Substitutions in a minibinder against an ArsR-type protein

We start with a helical minibinder of 90 residues, which lays its second and third helices across helices and strands of its target, an HTH arsR-type domain-containing protein from Actinomycetes.

Here is the starting design: MSIEEMRRIIKRIMREYPDEMIGFAFMEEMLKLADEVGDSEEEDDLLIELYENADNDDEMKRAIRRVVGRFRDPELRRLLELFLEALEAR

And here is the target: MTNHQADAAILKTLGHPVRLGIVRALAAQPETCACDFTELFDVSQPTISQHLKVLREAGVVSSRRRGVQICYSVRPEAVSALRALVEELEPVRLADAG

Computed backbone of the complex, before any changes:
């Protein structure tokens, strides 16, 4: 997969308000468990589960069992890819180029 | 947990929950049993796969068929087999 295809896939996955909200919540509190998201986002358990599955399959989050709950965290690799993309999109300053 | 108790739990779940929640209610019982028996790291990954497919019967049936043979613990495997039978009978 090329850099454009890989970056586009992450952006497409995050291009949903609920999925972006989930990732923001996980960045603020790693290892948040699946049952907690239904209260945060006013969506059903099936809807939350499907969004978490999409995020995990895209490599944006990882999952781990914690007792009787399934909990999620943002994958550092996905964050690094997004950070690199944002840095690549910064325009070159003309004064610095001189 | 006995087979009779497993069947009773599944019957209760099928009676008490709407169709789209049956898989999640069942997974609550699977996760409790897994915690009691002390499942392996590999079995944790299988439980997560089941949980992520619990939102409807067709996805749950397919997920169970993919993973049930990979559970080493006989109680976890039996509870899954009984739930698959119940889903197929609907």
């Amino acid at each position: 997969m090329t850099n454009h295809q890989a970056d586009a896939a992450i952006l497409k996955t995050l291009g949903h308000p609920v999925r972006l909200g989930i990732v923001r919540a996980l960045a603020a509190q790693p290892e948040t468990c699946a049952c907690d998201f239904t209260e945060l986002f006013d969506v059903s358990q099936p809807t939350i589960s499907q969004h978490l599955k999409v995020l995990r399959e895209a490599g944006v989050v990882s999952s781990r069992r914690r007792g009787v709950q399934i909990c999620y965290s943002v994958r550092p690799e996905a964050v690094s890819a997004l950070r690199a993309l944002v840095e690549e999109l910064e325009p070159v300053r003309l004064a610095d180029a001189g | 947990m006995s087979i009779e108790e497993m069947r009773r739990i599944i019957k209760r779940i099928m009676r008490e929950y709407p169709d789209e929640m049956i898989g999640f209610a069942f997974m609550e019982e699977m996760l409790k049993l897994a915690d009691e028996v002390g499942d392996s790291e590999e079995e944790d990954d299988l439980l997560i796969e089941l949980y992520e497919n619990a939102d409807n019967d067709d996805e749950m049936k397919r997920a169970i068929r993919r993973v049930v043979g990979r559970f080493r613990d006989p109680e976890l495997r039996r509870l899954l087999e009984l739930f698959l039978e119940a889903l197929e009978a609907r």

On helix 2, the binder's M21 and F24 rest against target Q45 and P46, while L31 reaches target R65 and V68. On helix 3, I48 lies against the target's strands, and E52 and N53 meet target R56 and K53, respectively. The binder's D39 and D44 both form salt bridges with R65. All our structures are computed, and each effect on binding is a judgment of the predicted interface, not a measurement. We compare each mutant with the parent, meaning the best design so far, and every substitution is in the binder.

In this model, our first substitution, A34→L, appears to leave the binder worse at binding the target. This helix 2 position only grazes target R65 with either side chain. Binder Y51 gains a backbone hydrogen bond to target S49, so the contacts do not explain the decline.

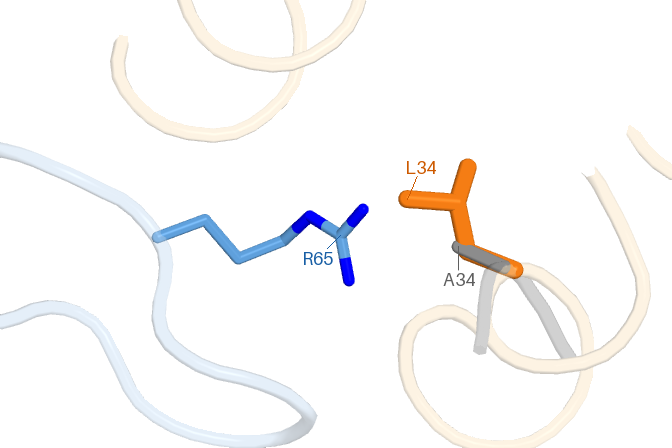
Binder A34→L beside target R65, with the old side chain gray, the new one orange and the target blue. Dashes in these pictures mark polar contacts in a single prediction; the discussion ignores those that don't recur across predictions.

For Y51→V, the predicted outcome is essentially no change in affinity. The tyrosine on helix 3 touches target A34 and I70 and hydrogen bonds to Q45; valine keeps only I70. Meanwhile, binder K32 and D35 settle against target V68 and G67, which may compensate. We keep the tyrosine.

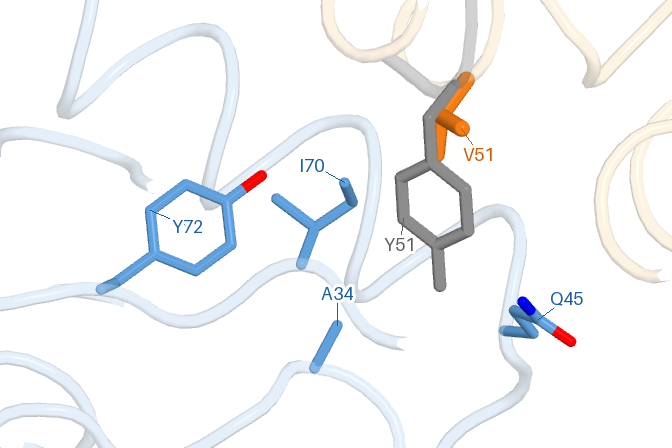
Y51→V with target A34, Q45, I70 and Y72.

The I48→Y mutant is expected to associate with the target far less readily than the parent. Isoleucine fits against target S63, R64 and I70, whereas the mutant cannot be placed reliably. Perhaps the larger ring has too little room against these strands.

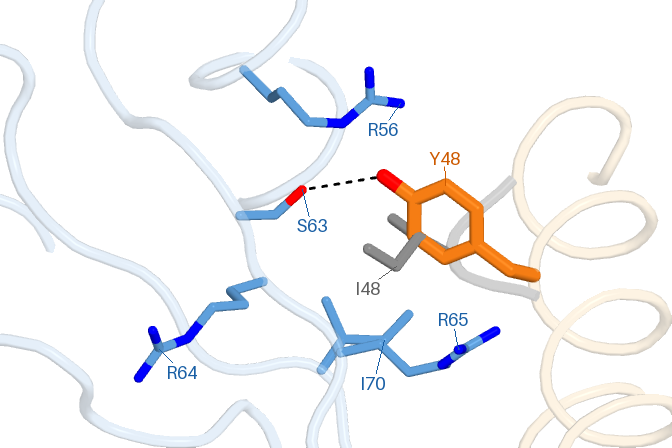
I48→Y with target R56, S63, R64, R65 and I70.

As modelled, N53→Q leaves the binder no better or worse at binding. Either amide hydrogen bonds to target K53, so the extra length seems to matter little. Binder K32 also picks up target V68, but the parent stays.

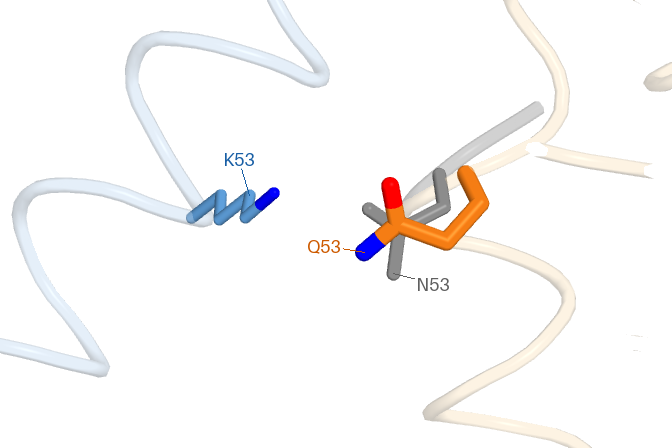
N53→Q with target K53.

With L31→V, the prediction is a loss of affinity. Leucine lies against target R65 and V68, with a backbone hydrogen bond to R65. The mutant's placement is uncertain, so we can only infer that valine reaches less far, or suits helix 2 less well.

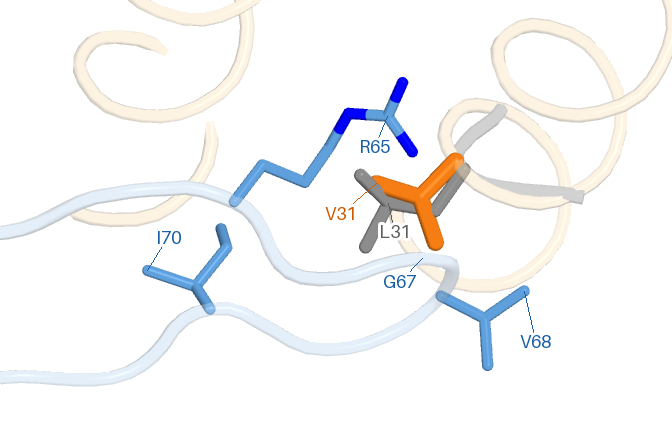
L31→V with target R65, G67, V68 and I70.

The M21→V mutant is predicted to associate less readily than the parent. Methionine reaches target Q45 and P46, but valine makes no lasting contact. Elsewhere, binder E20 loses target P46, binder L47 loses R65, and binder Y51 loses its hydrogen bond to Q45. The long side chain may help seat the wider interface.

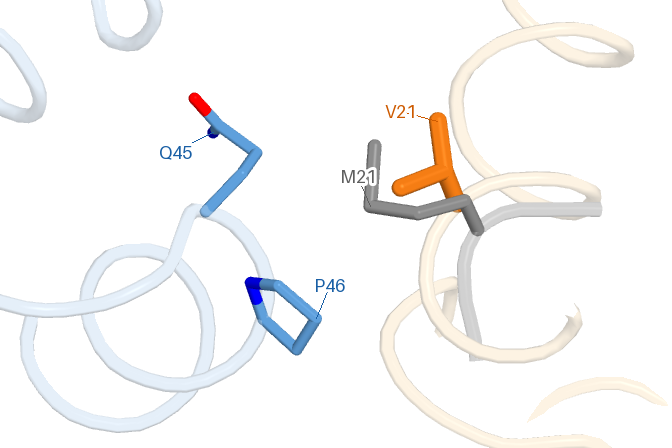
M21→V with target Q45 and P46.

In the model, L31→D appears to leave the binder far worse at binding. Leucine's contacts with target R65 and V68 give way to an arrangement too uncertain to read. An acid near arginine might look attractive, but together with valine, this suggests a need for both reach and nonpolar surface.

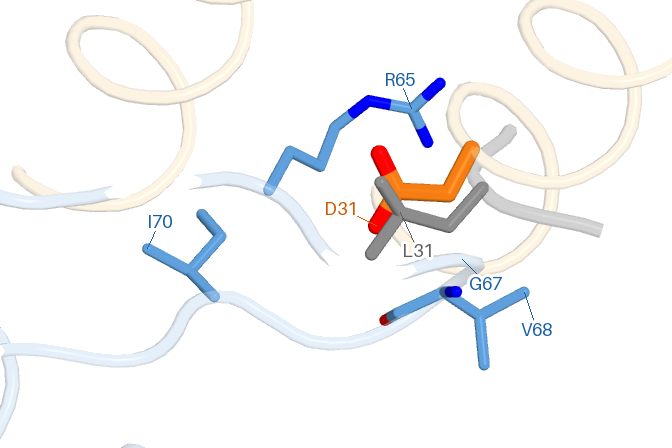
L31→D with target R65, G67, V68 and I70.

For D55→G, the computed outcome is a gain of affinity. The aspartate, in the loop after helix 3, leans on target P46, which glycine hardly reaches. However, binder Y51 and E52 both gain backbone hydrogen bonds to target S49. A smaller, more flexible residue may let the helix end settle closer. This mutant becomes the parent.

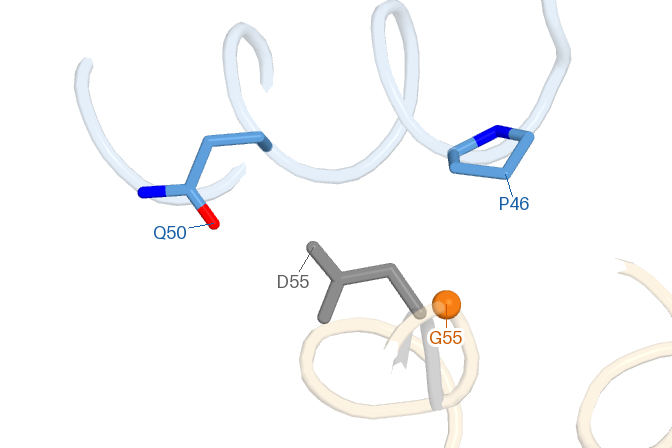
D55→G with target P46 and Q50.

The F24→K mutant is expected to associate far less readily than this parent. Phenylalanine covers target Q45, P46 and S49; lysine retains only Q45, and the new backbone hydrogen bonds to S49 disappear. A flexible, charged chain is probably a poor replacement for a broad ring against this target helix.

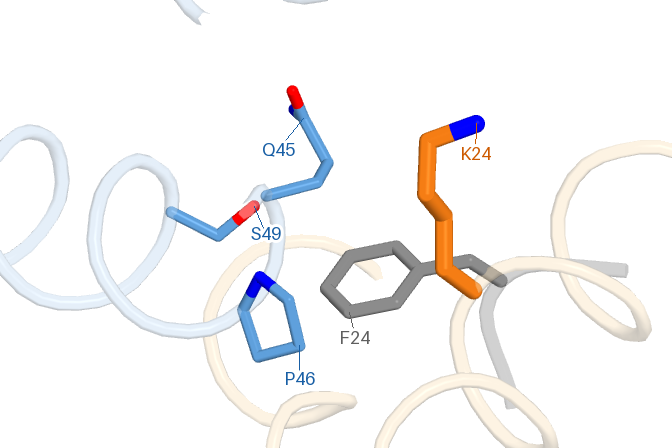
F24→K with target Q45, P46 and S49.

M60→L seems, in the model, to make binding neither better nor worse. Neither side chain at this helix 4 position stays in contact with the target, which fits a neutral result. We keep methionine.

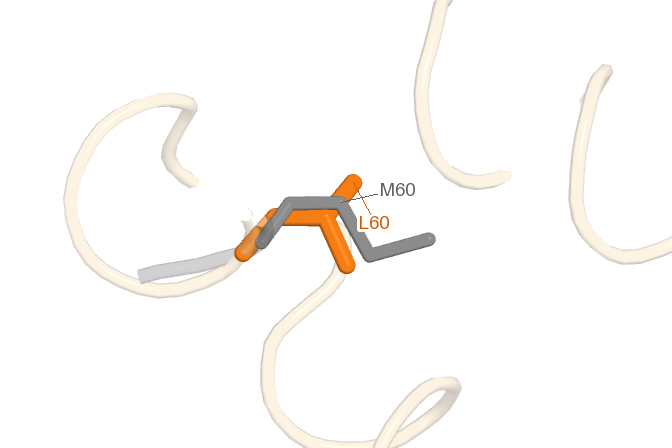
M60→L, with no target residue near enough to draw.

With N53→D, the predicted outcome is higher affinity. The hydrogen bond to target K53 becomes a salt bridge, and aspartate also hydrogen bonds to target Q50, although binder Y51 loses its backbone bond to S49. Since glutamine made little difference earlier, charge is the likely benefit. We carry D53 forward alongside G55.

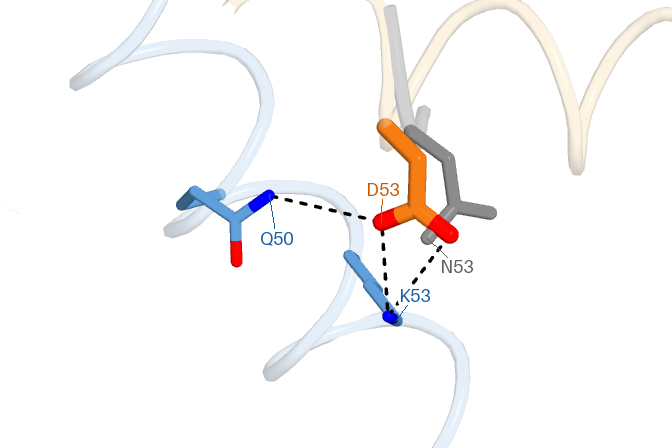
N53→D with target Q50 and K53.

The E20→D mutant is computed to associate about as readily as the parent. Both acids on helix 2 rest on target P46, so shortening the chain apparently costs little. E20 stays.

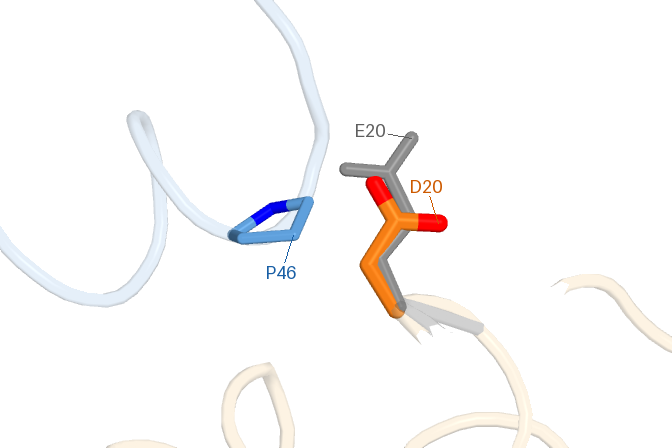
E20→D with target P46.

In this model, D39→S appears to leave the binder better at binding. This loop position trades a salt bridge with target R65 for a hydrogen bond. That sounds like a sacrifice, but binder D35 now forms a salt bridge with R65 and touches target G67, while binder L31 gains target I70. The benefit may come from this rearrangement around the arginine. S39 joins the parent.

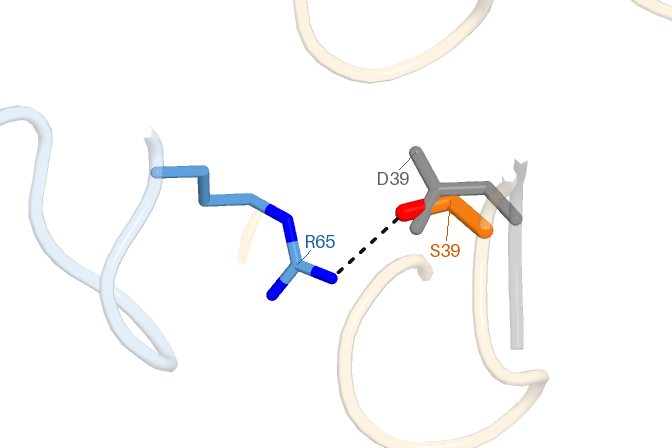
D39→S with target R65.

For D53→Q, the prediction is lower affinity. Glutamine still touches target K53, but the salt bridge is gone. This supports our inference that negative charge matters here, and we retain aspartate.

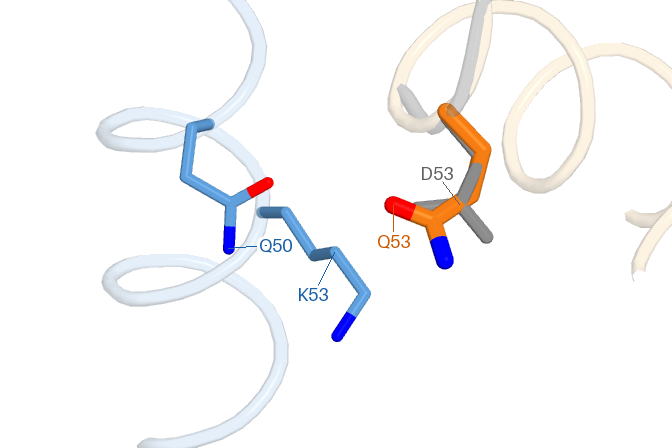
D53→Q with target Q50 and K53.

The D35→E mutant is expected to associate about as readily as the parent. From helix 2, either acid pairs with target R65 and lies against G67, so the site seems to tolerate both lengths. We keep D35.

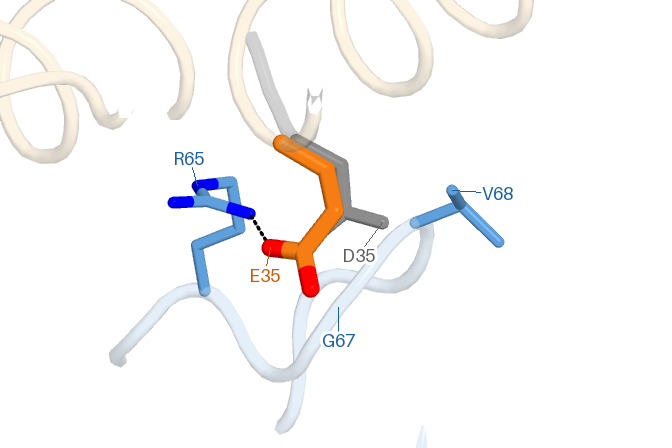
D35→E with target R65, G67 and V68.

As modelled, E20→M leaves binding no better or worse. In the current parent, glutamate only brushes target P46. Methionine makes fuller contact with it, to no evident advantage, and is not carried forward.

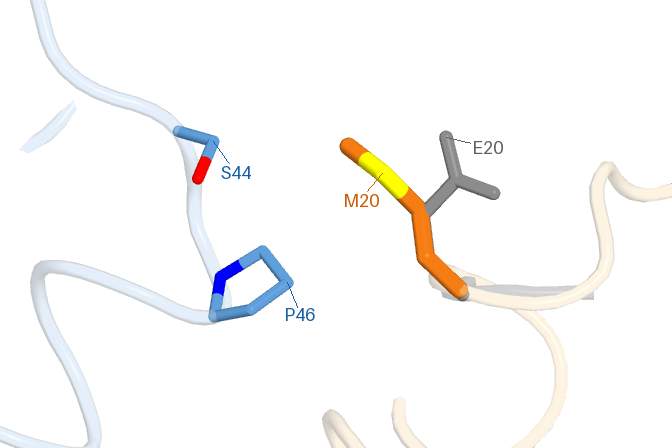
E20→M with target S44 and P46.

Our best design overall therefore combines D39→S, N53→D and D55→G. It is predicted to bind far better than the start, and its interface is modelled with confidence.

Here is its sequence: MSIEEMRRIIKRIMREYPDEMIGFAFMEEMLKLADEVGSSEEEDDLLIELYEDAGNDDEMKRAIRRVVGRFRDPELRRLLELFLEALEAR

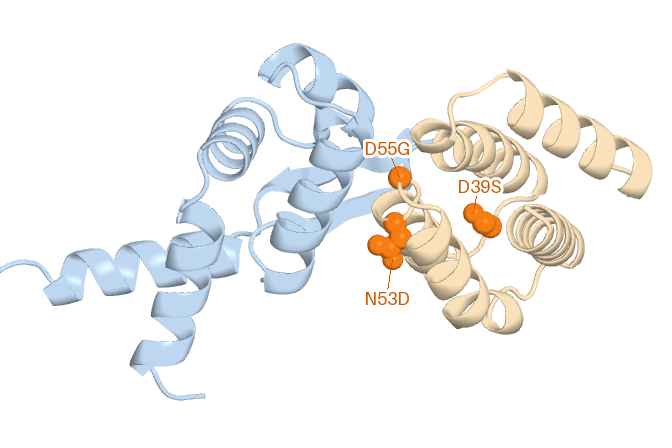
The final complex, with the target pale blue, the binder pale orange and the side chains that differ from the start as orange spheres.

So what does this target want from a binder? The predictions favor well-fitted nonpolar side chains on two patches. Against the target helix bearing Q45, P46 and S49, they favor a long methionine at binder position 21 and an aromatic ring at 24. Against the strands and loop from target S63 to I70, they favor leucine at binder position 31 and isoleucine at 48.

Around these patches, the favored design sets acids against the target's basic residues: binder D53 against K53, E52 against R56, and D35 and D44 against R65, though E52 and D44 are never varied here. More acid is not always better, since the binder's loops fare better with serine at 39 and glycine at 55 than with aspartate. Binder positions 20, 35, 51 and 60 tolerate the alternatives we have seen. What the predictions advise against in the binder is valine at 21 or 31, leucine at 34, a neutral amide at 53 and, above all, lysine at 24, aspartate at 31 or a bulky tyrosine at 48.